The starting design was a helical minibinder of 75 residues, set against ribonuclease P protein component 4 from Methanococcus maripaludis.

Target sequence: MKLKKKFLEKSKKIAEERIDVLMNLAEKESKDGKADRSKNYVLLGKKIAMRMRMPYPKEWKRRICKNCGSFLIYGKNARVRTKAKNYPHVVITCLECNSITRIPIKTEKK

Starting binder sequence: SLAEKLKKAIKNGASLDELQSILVQIANSDSKEALKAAKEAKKEVEKIPDTEEGKEIKKPLKIMIDLIIIMAQHS

Backbone model:
């Protein structure tokens, strides 16, 4: 029983490494204008992380549109603006699906 | 089967986008079917010649297939 759990942890580590490679490919393809190809990489990585109950890598989380799965390239398929009303935050607009994400500038509190 | 669909698509010169779409469908199958189809897909992708164009197709497909196999074996 414990051996099967150890195999699972090893498999998760290998999957994490593969997902990182896949996300780098997604970034490259998005920069090259191949949006559908990039989205397929993002979709697969998210599906596998969910099925294996893995946290999605933090460095990729904000670089992907939650609504449509586009890999965001600021100045190309995403617009970034800074707002200070109410509280300091960043507004990210995905130009592929027009969804908006607001991210506080200060460190997380919970 | 989805593995035969991928094999035919490779033979017909399908784009990388089409091949990836088939792999996503394989990933959505139940674990036994996904594992079987992904292993067959691996064999077919290995047959793609190692030309410069072929390497560009094989690299992302191999990564996707490896991930599908790991996921299916986990389940």

Every structure and binding outcome here was computed, and none was measured.

The binder's fourth helix lay along a largely nonpolar stretch of the target's helices. Its Ile63, Met64, Leu67, Ile70 and Met71 covered a surface that included target Ile19, Leu22, Leu44, Ile48 and Met52, while its Asp66 paired with target Arg18. The second helix supplied a more polar edge, where binder Asp17, Gln20 and Asn28 met target Arg37, Asn40, Tyr41 and Lys47. This design served as the first lead.

## Mutant 1: positions 63 and 75

With methionine in place of Ile63 and aspartate in place of Ser75, the binder was predicted to bind less readily. Met63 kept target Val21 but traded Leu22 for Arg18. At the binder's tail, Asp75 turned a hydrogen bond with target Arg51 into a salt bridge. Binder Asp17 also came near target Asp36, a possible source of repulsion. Neither replacement was kept.

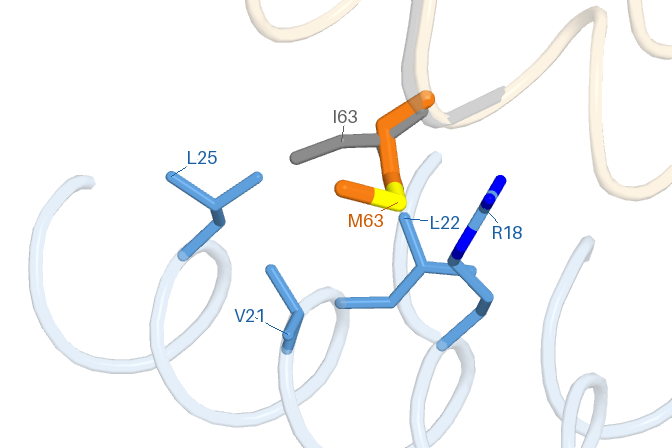
Methionine (orange) in place of binder Ile63 (gray), with target Arg18, Val21, Leu22 and Leu25 in blue. These views use one predicted model apiece and draw its polar contacts as dashes; the description keeps to bonds found in a majority of the models.

## Mutant 2: positions 16 and 64

Serine in place of Leu16 and leucine in place of Met64, set against the current lead, left the lead with a large predicted advantage. Leu16 had rested against target Arg37, and Met64 against target Tyr41 and Leu44. The mutant could not be placed reliably, so disruption of that packing was only a possible cause.

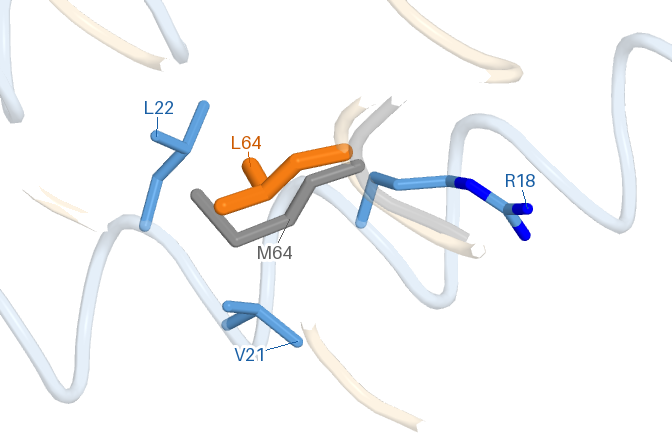
Leucine in place of binder Met64 near target Arg18, Val21 and Leu22, with the earlier binder overlaid on the new pose.

## Mutant 3: positions 27 and 60

For tyrosine in place of Ala27 and serine in place of Pro60, the prediction was improved binding. On the second helix, Tyr27 lay against target Leu44 and Lys47, which alanine had hardly reached. On the fourth, Ser60 stayed against target Tyr41 and added a hydrogen bond, while binder Gln20 let go of that ring. Either replacement could have helped, and both entered the current lead.

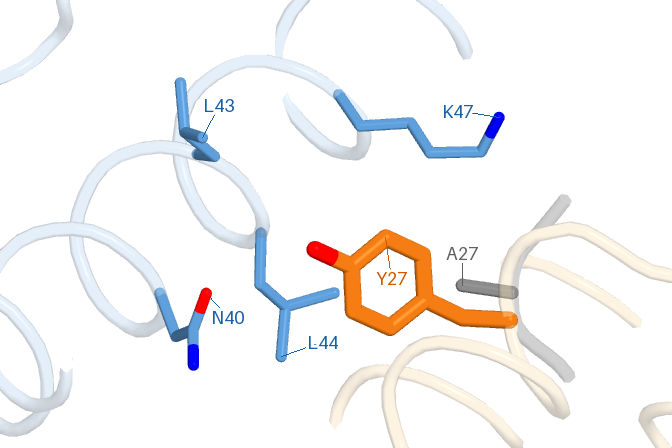
Tyrosine in place of binder Ala27, beside target Asn40, Leu43, Leu44 and Lys47.

## Mutant 4: positions 19 and 27

On this prediction, isoleucine in place of Leu19 and alanine in place of Tyr27 made binding stronger. The ring's packing disappeared, but the backbone at binder Ala27 and Ser29 now hydrogen-bonded to target Arg51. Position 19 had no lasting contact before or after, so any effect there was probably indirect. The tyrosine appeared dispensable, and both replacements were carried forward.

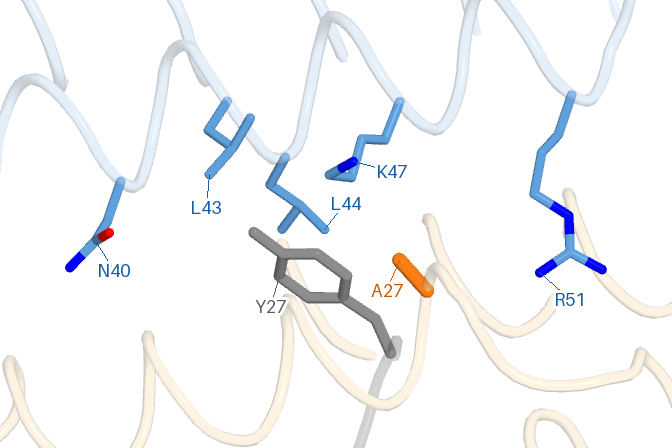
Alanine in place of binder Tyr27, with target Leu44, Lys47 and Arg51 among its neighbours.

## Mutant 5: positions 63 and 71

Given glutamine in place of Ile63 and glutamate in place of Met71, the binder was expected to bind far less readily. Gln63 gained a hydrogen bond to target Arg18, and Glu71 formed a salt bridge with target Arg51 but lost Met52. Polar groups give up water when they enter a nonpolar interface, and the new bonds may not have repaid that cost. The current lead stood.

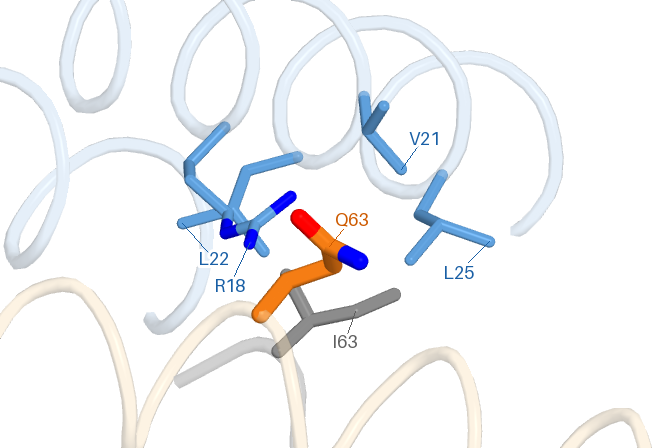
Glutamine in place of binder Ile63, facing target Arg18, Val21, Leu22 and Leu25.

## Mutant 6: positions 16 and 71

Tyrosine in place of Leu16 and glutamine in place of Met71 were compared with the current lead, and computed binding heavily favored the lead. Leu16 had touched target Arg37, while Met71 had nestled among target Ile48, Arg51 and Met52. No trustworthy arrangement emerged for the mutant. An amide may have suited that site poorly, though the tyrosine could also have been responsible.

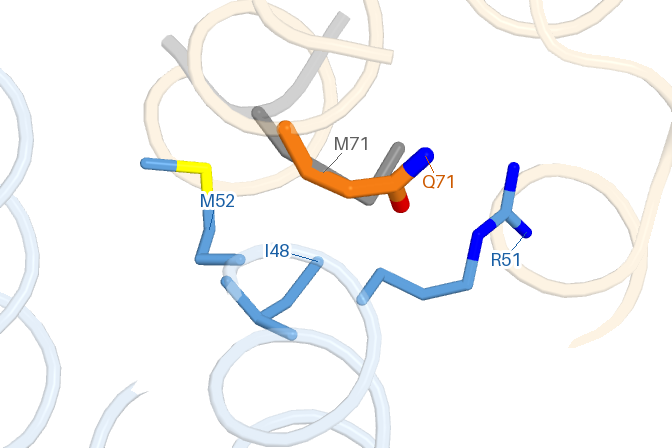
Glutamine in place of binder Met71, with target Ile48, Arg51 and Met52.

## Mutant 7: positions 28 and 71

Modelling leucine in place of Asn28 and isoleucine in place of Met71 gave greatly impaired binding, and both were dropped. The complex was too uncertain for its contacts to be read. Leucine could not reproduce the side-chain hydrogen bond to target Lys47. Isoleucine kept position 71 nonpolar, so any harm there may have come from its shorter, branched shape.

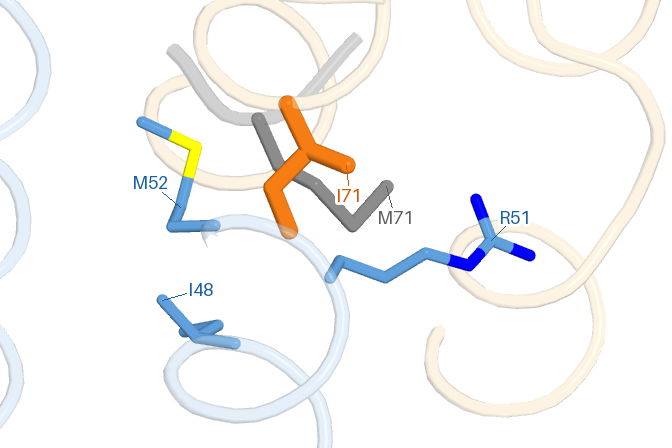
Isoleucine in place of binder Met71, near target Ile48, Arg51 and Met52.

## Mutant 8: positions 60 and 70

As predicted, asparagine in place of Ser60 and phenylalanine in place of Ile70 made modelled binding much weaker. Asn60 lost the hydrogen bond to target Tyr41. Phe70 kept target Met52 but left Ser11 for Ile14, Ala15 and Arg18. Across the interface, binder Ala27, Ser29 and Ser31 lost their hydrogen bonds to target Arg51, perhaps because the larger ring shifted the binder. The current lead was retained.

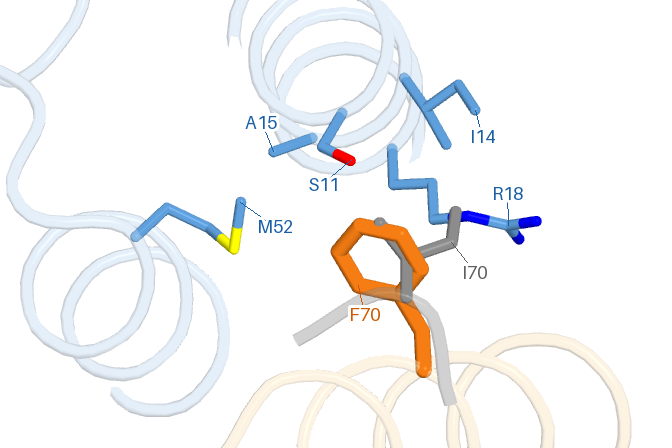
Phenylalanine in place of binder Ile70, among target Ser11, Ile14, Ala15, Arg18 and Met52.

## Mutant 9: positions 20 and 31

Carrying valine in place of Gln20 and alanine in place of Ser31, the binder was predicted to bind far less readily. It adopted a different pose, with Val20 against target Lys47, whereas glutamine had met target Arg37, Asn40 and Tyr41. Ala31, on the third helix, lacked the hydroxyl that had bonded to target Arg51. Either loss might have unseated the binder, and the mutant was set aside.

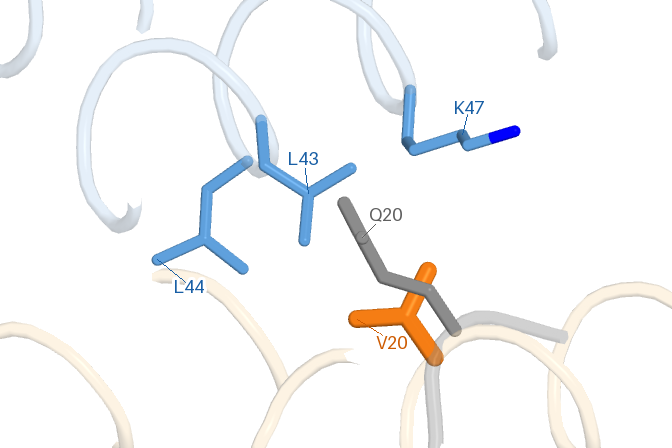
Valine in place of binder Gln20 near target Leu43, Leu44 and Lys47, with the earlier binder overlaid on the new pose.

## Mutant 10: positions 20 and 74

Valine in place of Gln20 and asparagine in place of His74, weighed against the current lead, gave the mutant the predicted advantage. Val20 sat on target Asn40 and Tyr41. Asn74 preserved histidine's packing on target Leu8 and Met52, lost Lys12 and added a hydrogen bond to Ser11. Both were adopted. Since valine was acceptable here, suspicion for the previous result shifted to Ala31 or to that pairing.

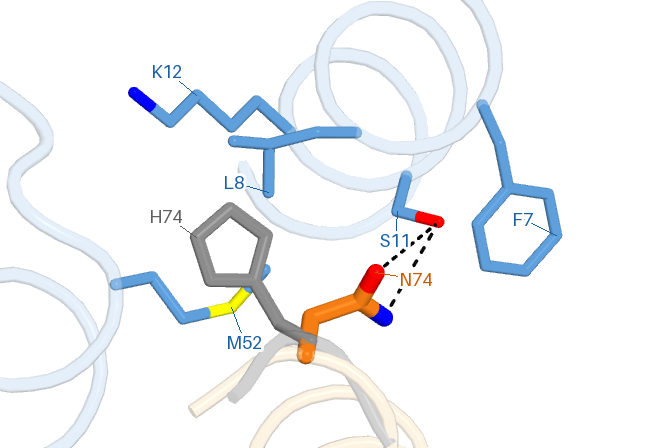
Asparagine in place of binder His74, beside target Phe7, Leu8, Ser11, Lys12 and Met52.

## Mutant 11: positions 28 and 66

The computed result for leucine in place of Asn28 and glutamate in place of Asp66 was essentially unaltered binding. Leu28 lost the hydrogen bond to target Lys47 but still leaned on it, and Glu66 maintained the salt bridge to target Arg18. Neither was kept, but the tolerance of Leu28 pointed to Ile71 as the likelier problem in mutant 7.

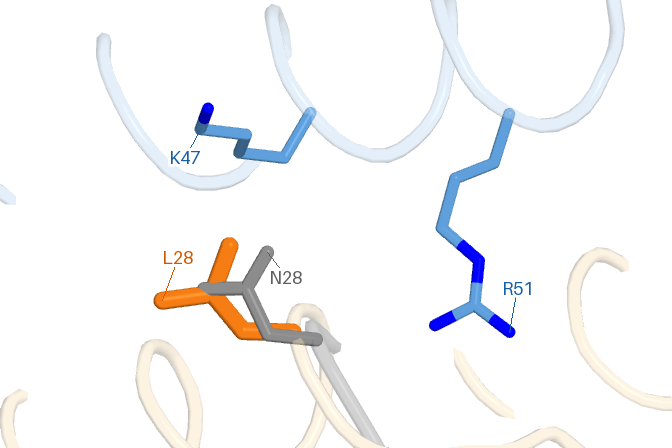
Leucine in place of binder Asn28, with target Lys47 and Arg51.

## Mutant 12: positions 66 and 75

On this prediction, glutamine in place of Asp66 and aspartate in place of Ser75 made little difference to binding. Gln66 exchanged the salt bridge with target Arg18 for a hydrogen bond and packing, while Asp75 gained a salt bridge with target Arg51. The effects may have cancelled, or both may have been small. The current lead was unchanged.

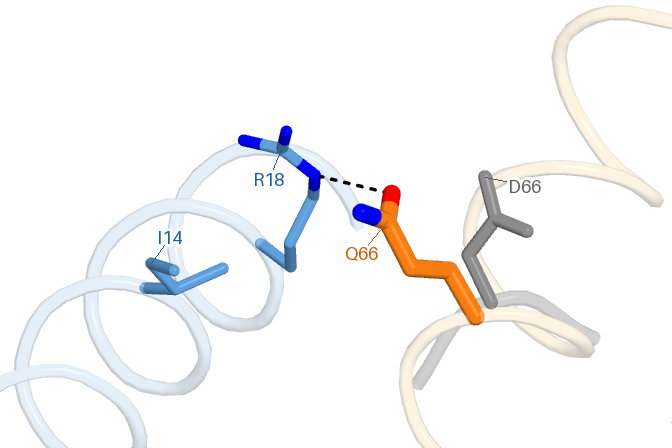
Glutamine in place of binder Asp66, next to target Ile14 and Arg18.

## Mutant 13: positions 27 and 63

With tryptophan in place of Ala27 and methionine in place of Ile63, the binder was expected to bind far less readily. Ala27 had offered its backbone to target Arg51, and Ile63 had covered target Val21. The mutant found no dependable placement and was discarded. Crowding by tryptophan was plausible, but Met63 had also appeared in an earlier setback.

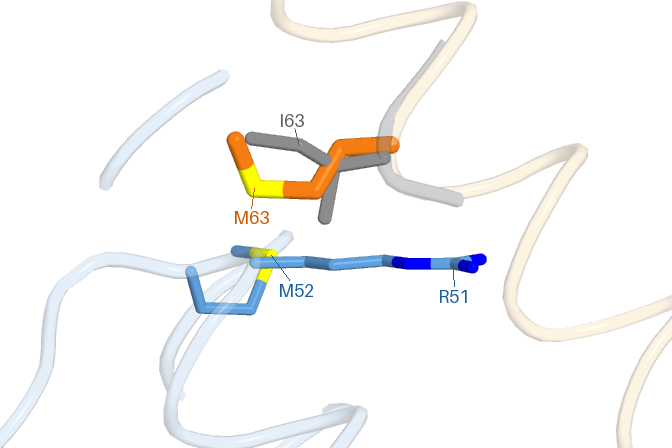
Methionine in place of binder Ile63 near target Arg51 and Met52, with the earlier binder overlaid on the new pose.

## Mutant 14: positions 57 and 60

Methionine in place of Ile57 and proline in place of Ser60, compared with the current lead, tipped predicted binding in the mutant's favor. Ser60 had by then only grazed target Leu25 and Tyr41, whereas the restored proline packed against the tyrosine. Position 57 made no consistent target contact with either side chain, though it might have influenced the binder's own packing. Both replacements went forward.

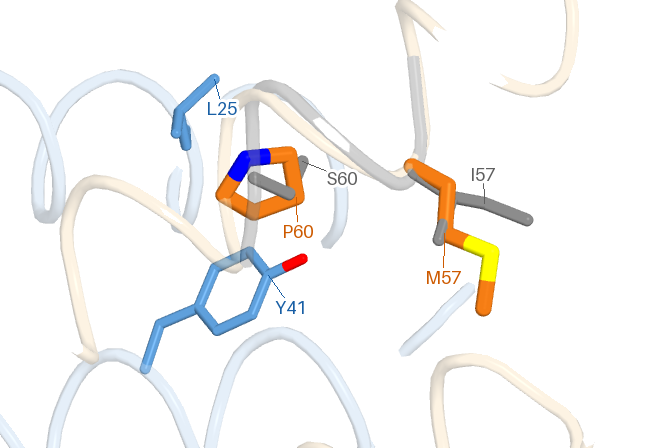
Proline in place of binder Ser60 and methionine in place of binder Ile57, with target Leu25 and Tyr41.

## Mutant 15: positions 67 and 71

For valine in place of Leu67 and serine in place of Met71, the model returned impaired binding. Val67 picked up target Leu44 but no longer reached Ala15 or Ile19, and Ser71 lost the packing on target Arg51. The smaller side chains probably left the centre of the interface underfilled. Neither was retained.

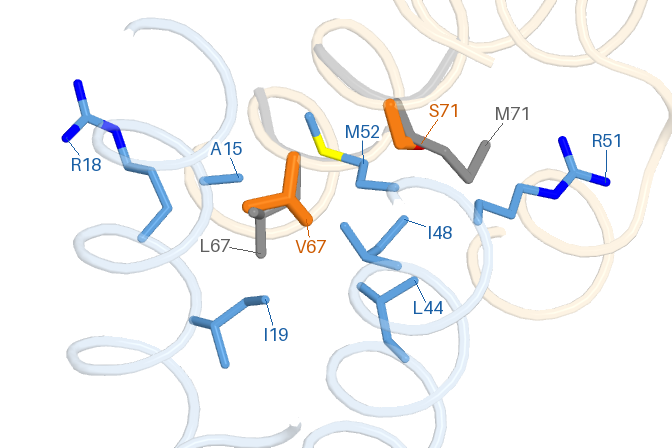
Valine in place of binder Leu67 and serine in place of binder Met71, facing target Ala15, Ile19, Leu44, Ile48, Arg51 and Met52.

## Mutant 16: positions 16 and 74

By this calculation, valine in place of Leu16 and isoleucine in place of Asn74 left predicted binding about the same. Val16 still touched target Arg37. Ile74 held target Leu8 and Met52 without the hydrogen bond to Ser11, suggesting that this bond was not essential. The current lead stayed.

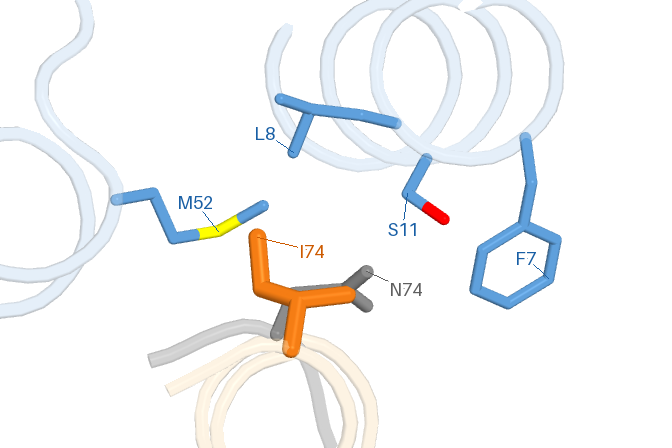
Isoleucine in place of binder Asn74, among target Phe7, Leu8, Ser11 and Met52.

## Mutant 17: positions 31 and 59

Bearing glutamine in place of Ser31 and valine in place of Lys59, the binder was predicted to bind much as before. Position 59 only brushed target Leu25 in either form. Target Arg51 lost its hydrogen bonds to binder positions 27, 29 and 31, so such losses alone seemed unlikely to explain mutants 8 and 9. The replacements were not carried on.

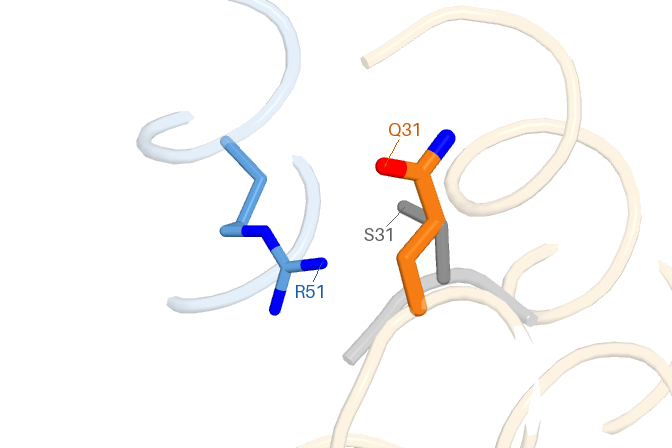
Glutamine in place of binder Ser31, beside target Arg51.

## Mutant 18: positions 51 and 66

Serine in place of binder Thr51 and glutamate in place of Asp66 produced a predicted tie with the current lead. The loop residue at 51 had no stable target contact either way. Glu66 formed a salt bridge with target Arg18, which aspartate had scarcely touched in this lead. Competition from water may have limited its worth, and the lead remained.

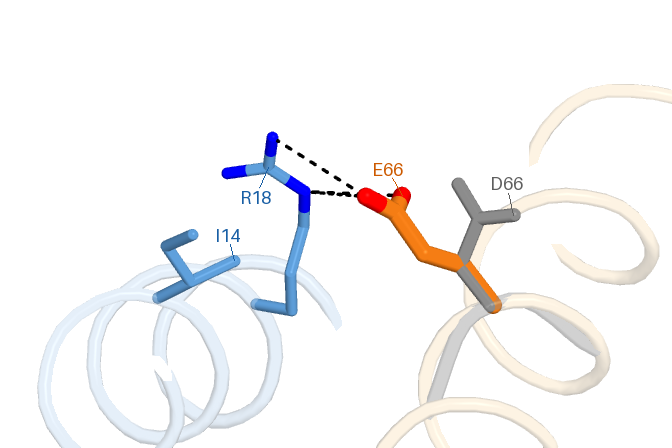
Glutamate in place of binder Asp66, with target Ile14 and Arg18.

## The resulting design

The best design was mutant 14, with a confidently modelled interface and far better predicted binding than the start.

Final binder sequence: SLAEKLKKAIKNGASLDEIVSILVQIANSDSKEALKAAKEAKKEVEKIPDTEEGKEMKKPLKIMIDLIIIMAQNS

It carried isoleucine in place of Leu19, valine in place of Gln20, methionine in place of Ile57 and asparagine in place of His74. Positions 27 and 60 had returned to their original residues.

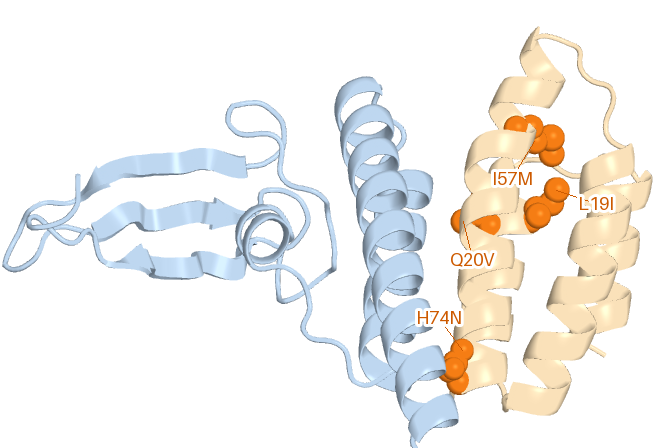
The final complex, with the target pale blue, the binder pale orange and side chains that differ from the start as orange spheres.

## What the predictions favored

The predictions favored a well-filled nonpolar face on the binder's fourth helix. Ile63 and Met64 covered the region around target Leu22, binder Leu67 reached target Ala15, Ile19 and Ile48, and binder Ile70 and Met71 met target Met52. Long, flexible methionine seemed especially suited to position 71, since every mutant that replaced it fared worse, although each carried another replacement too.

Around that core, the favored design placed Pro60 and Val20 on target Tyr41, Leu16 on target Arg37, a small Ala27 near target Arg51, and Asn74 against target Leu8. Valine at binder position 16 and isoleucine at 74 were tolerated together. Binder Ile19 and Met57 accompanied gains that their contacts did not explain.

Polar contacts from binder positions 28, 31, 66 and 74 could be altered at little predicted cost in some pairings, and added salt bridges brought no evident gain. The changes to avoid, all judged in pairs, were polar or smaller residues in the core, methionine at 63, leucine at 64, branching at 71, phenylalanine at 70, tryptophan at 27, alanine at 31, and serine or tyrosine at 16.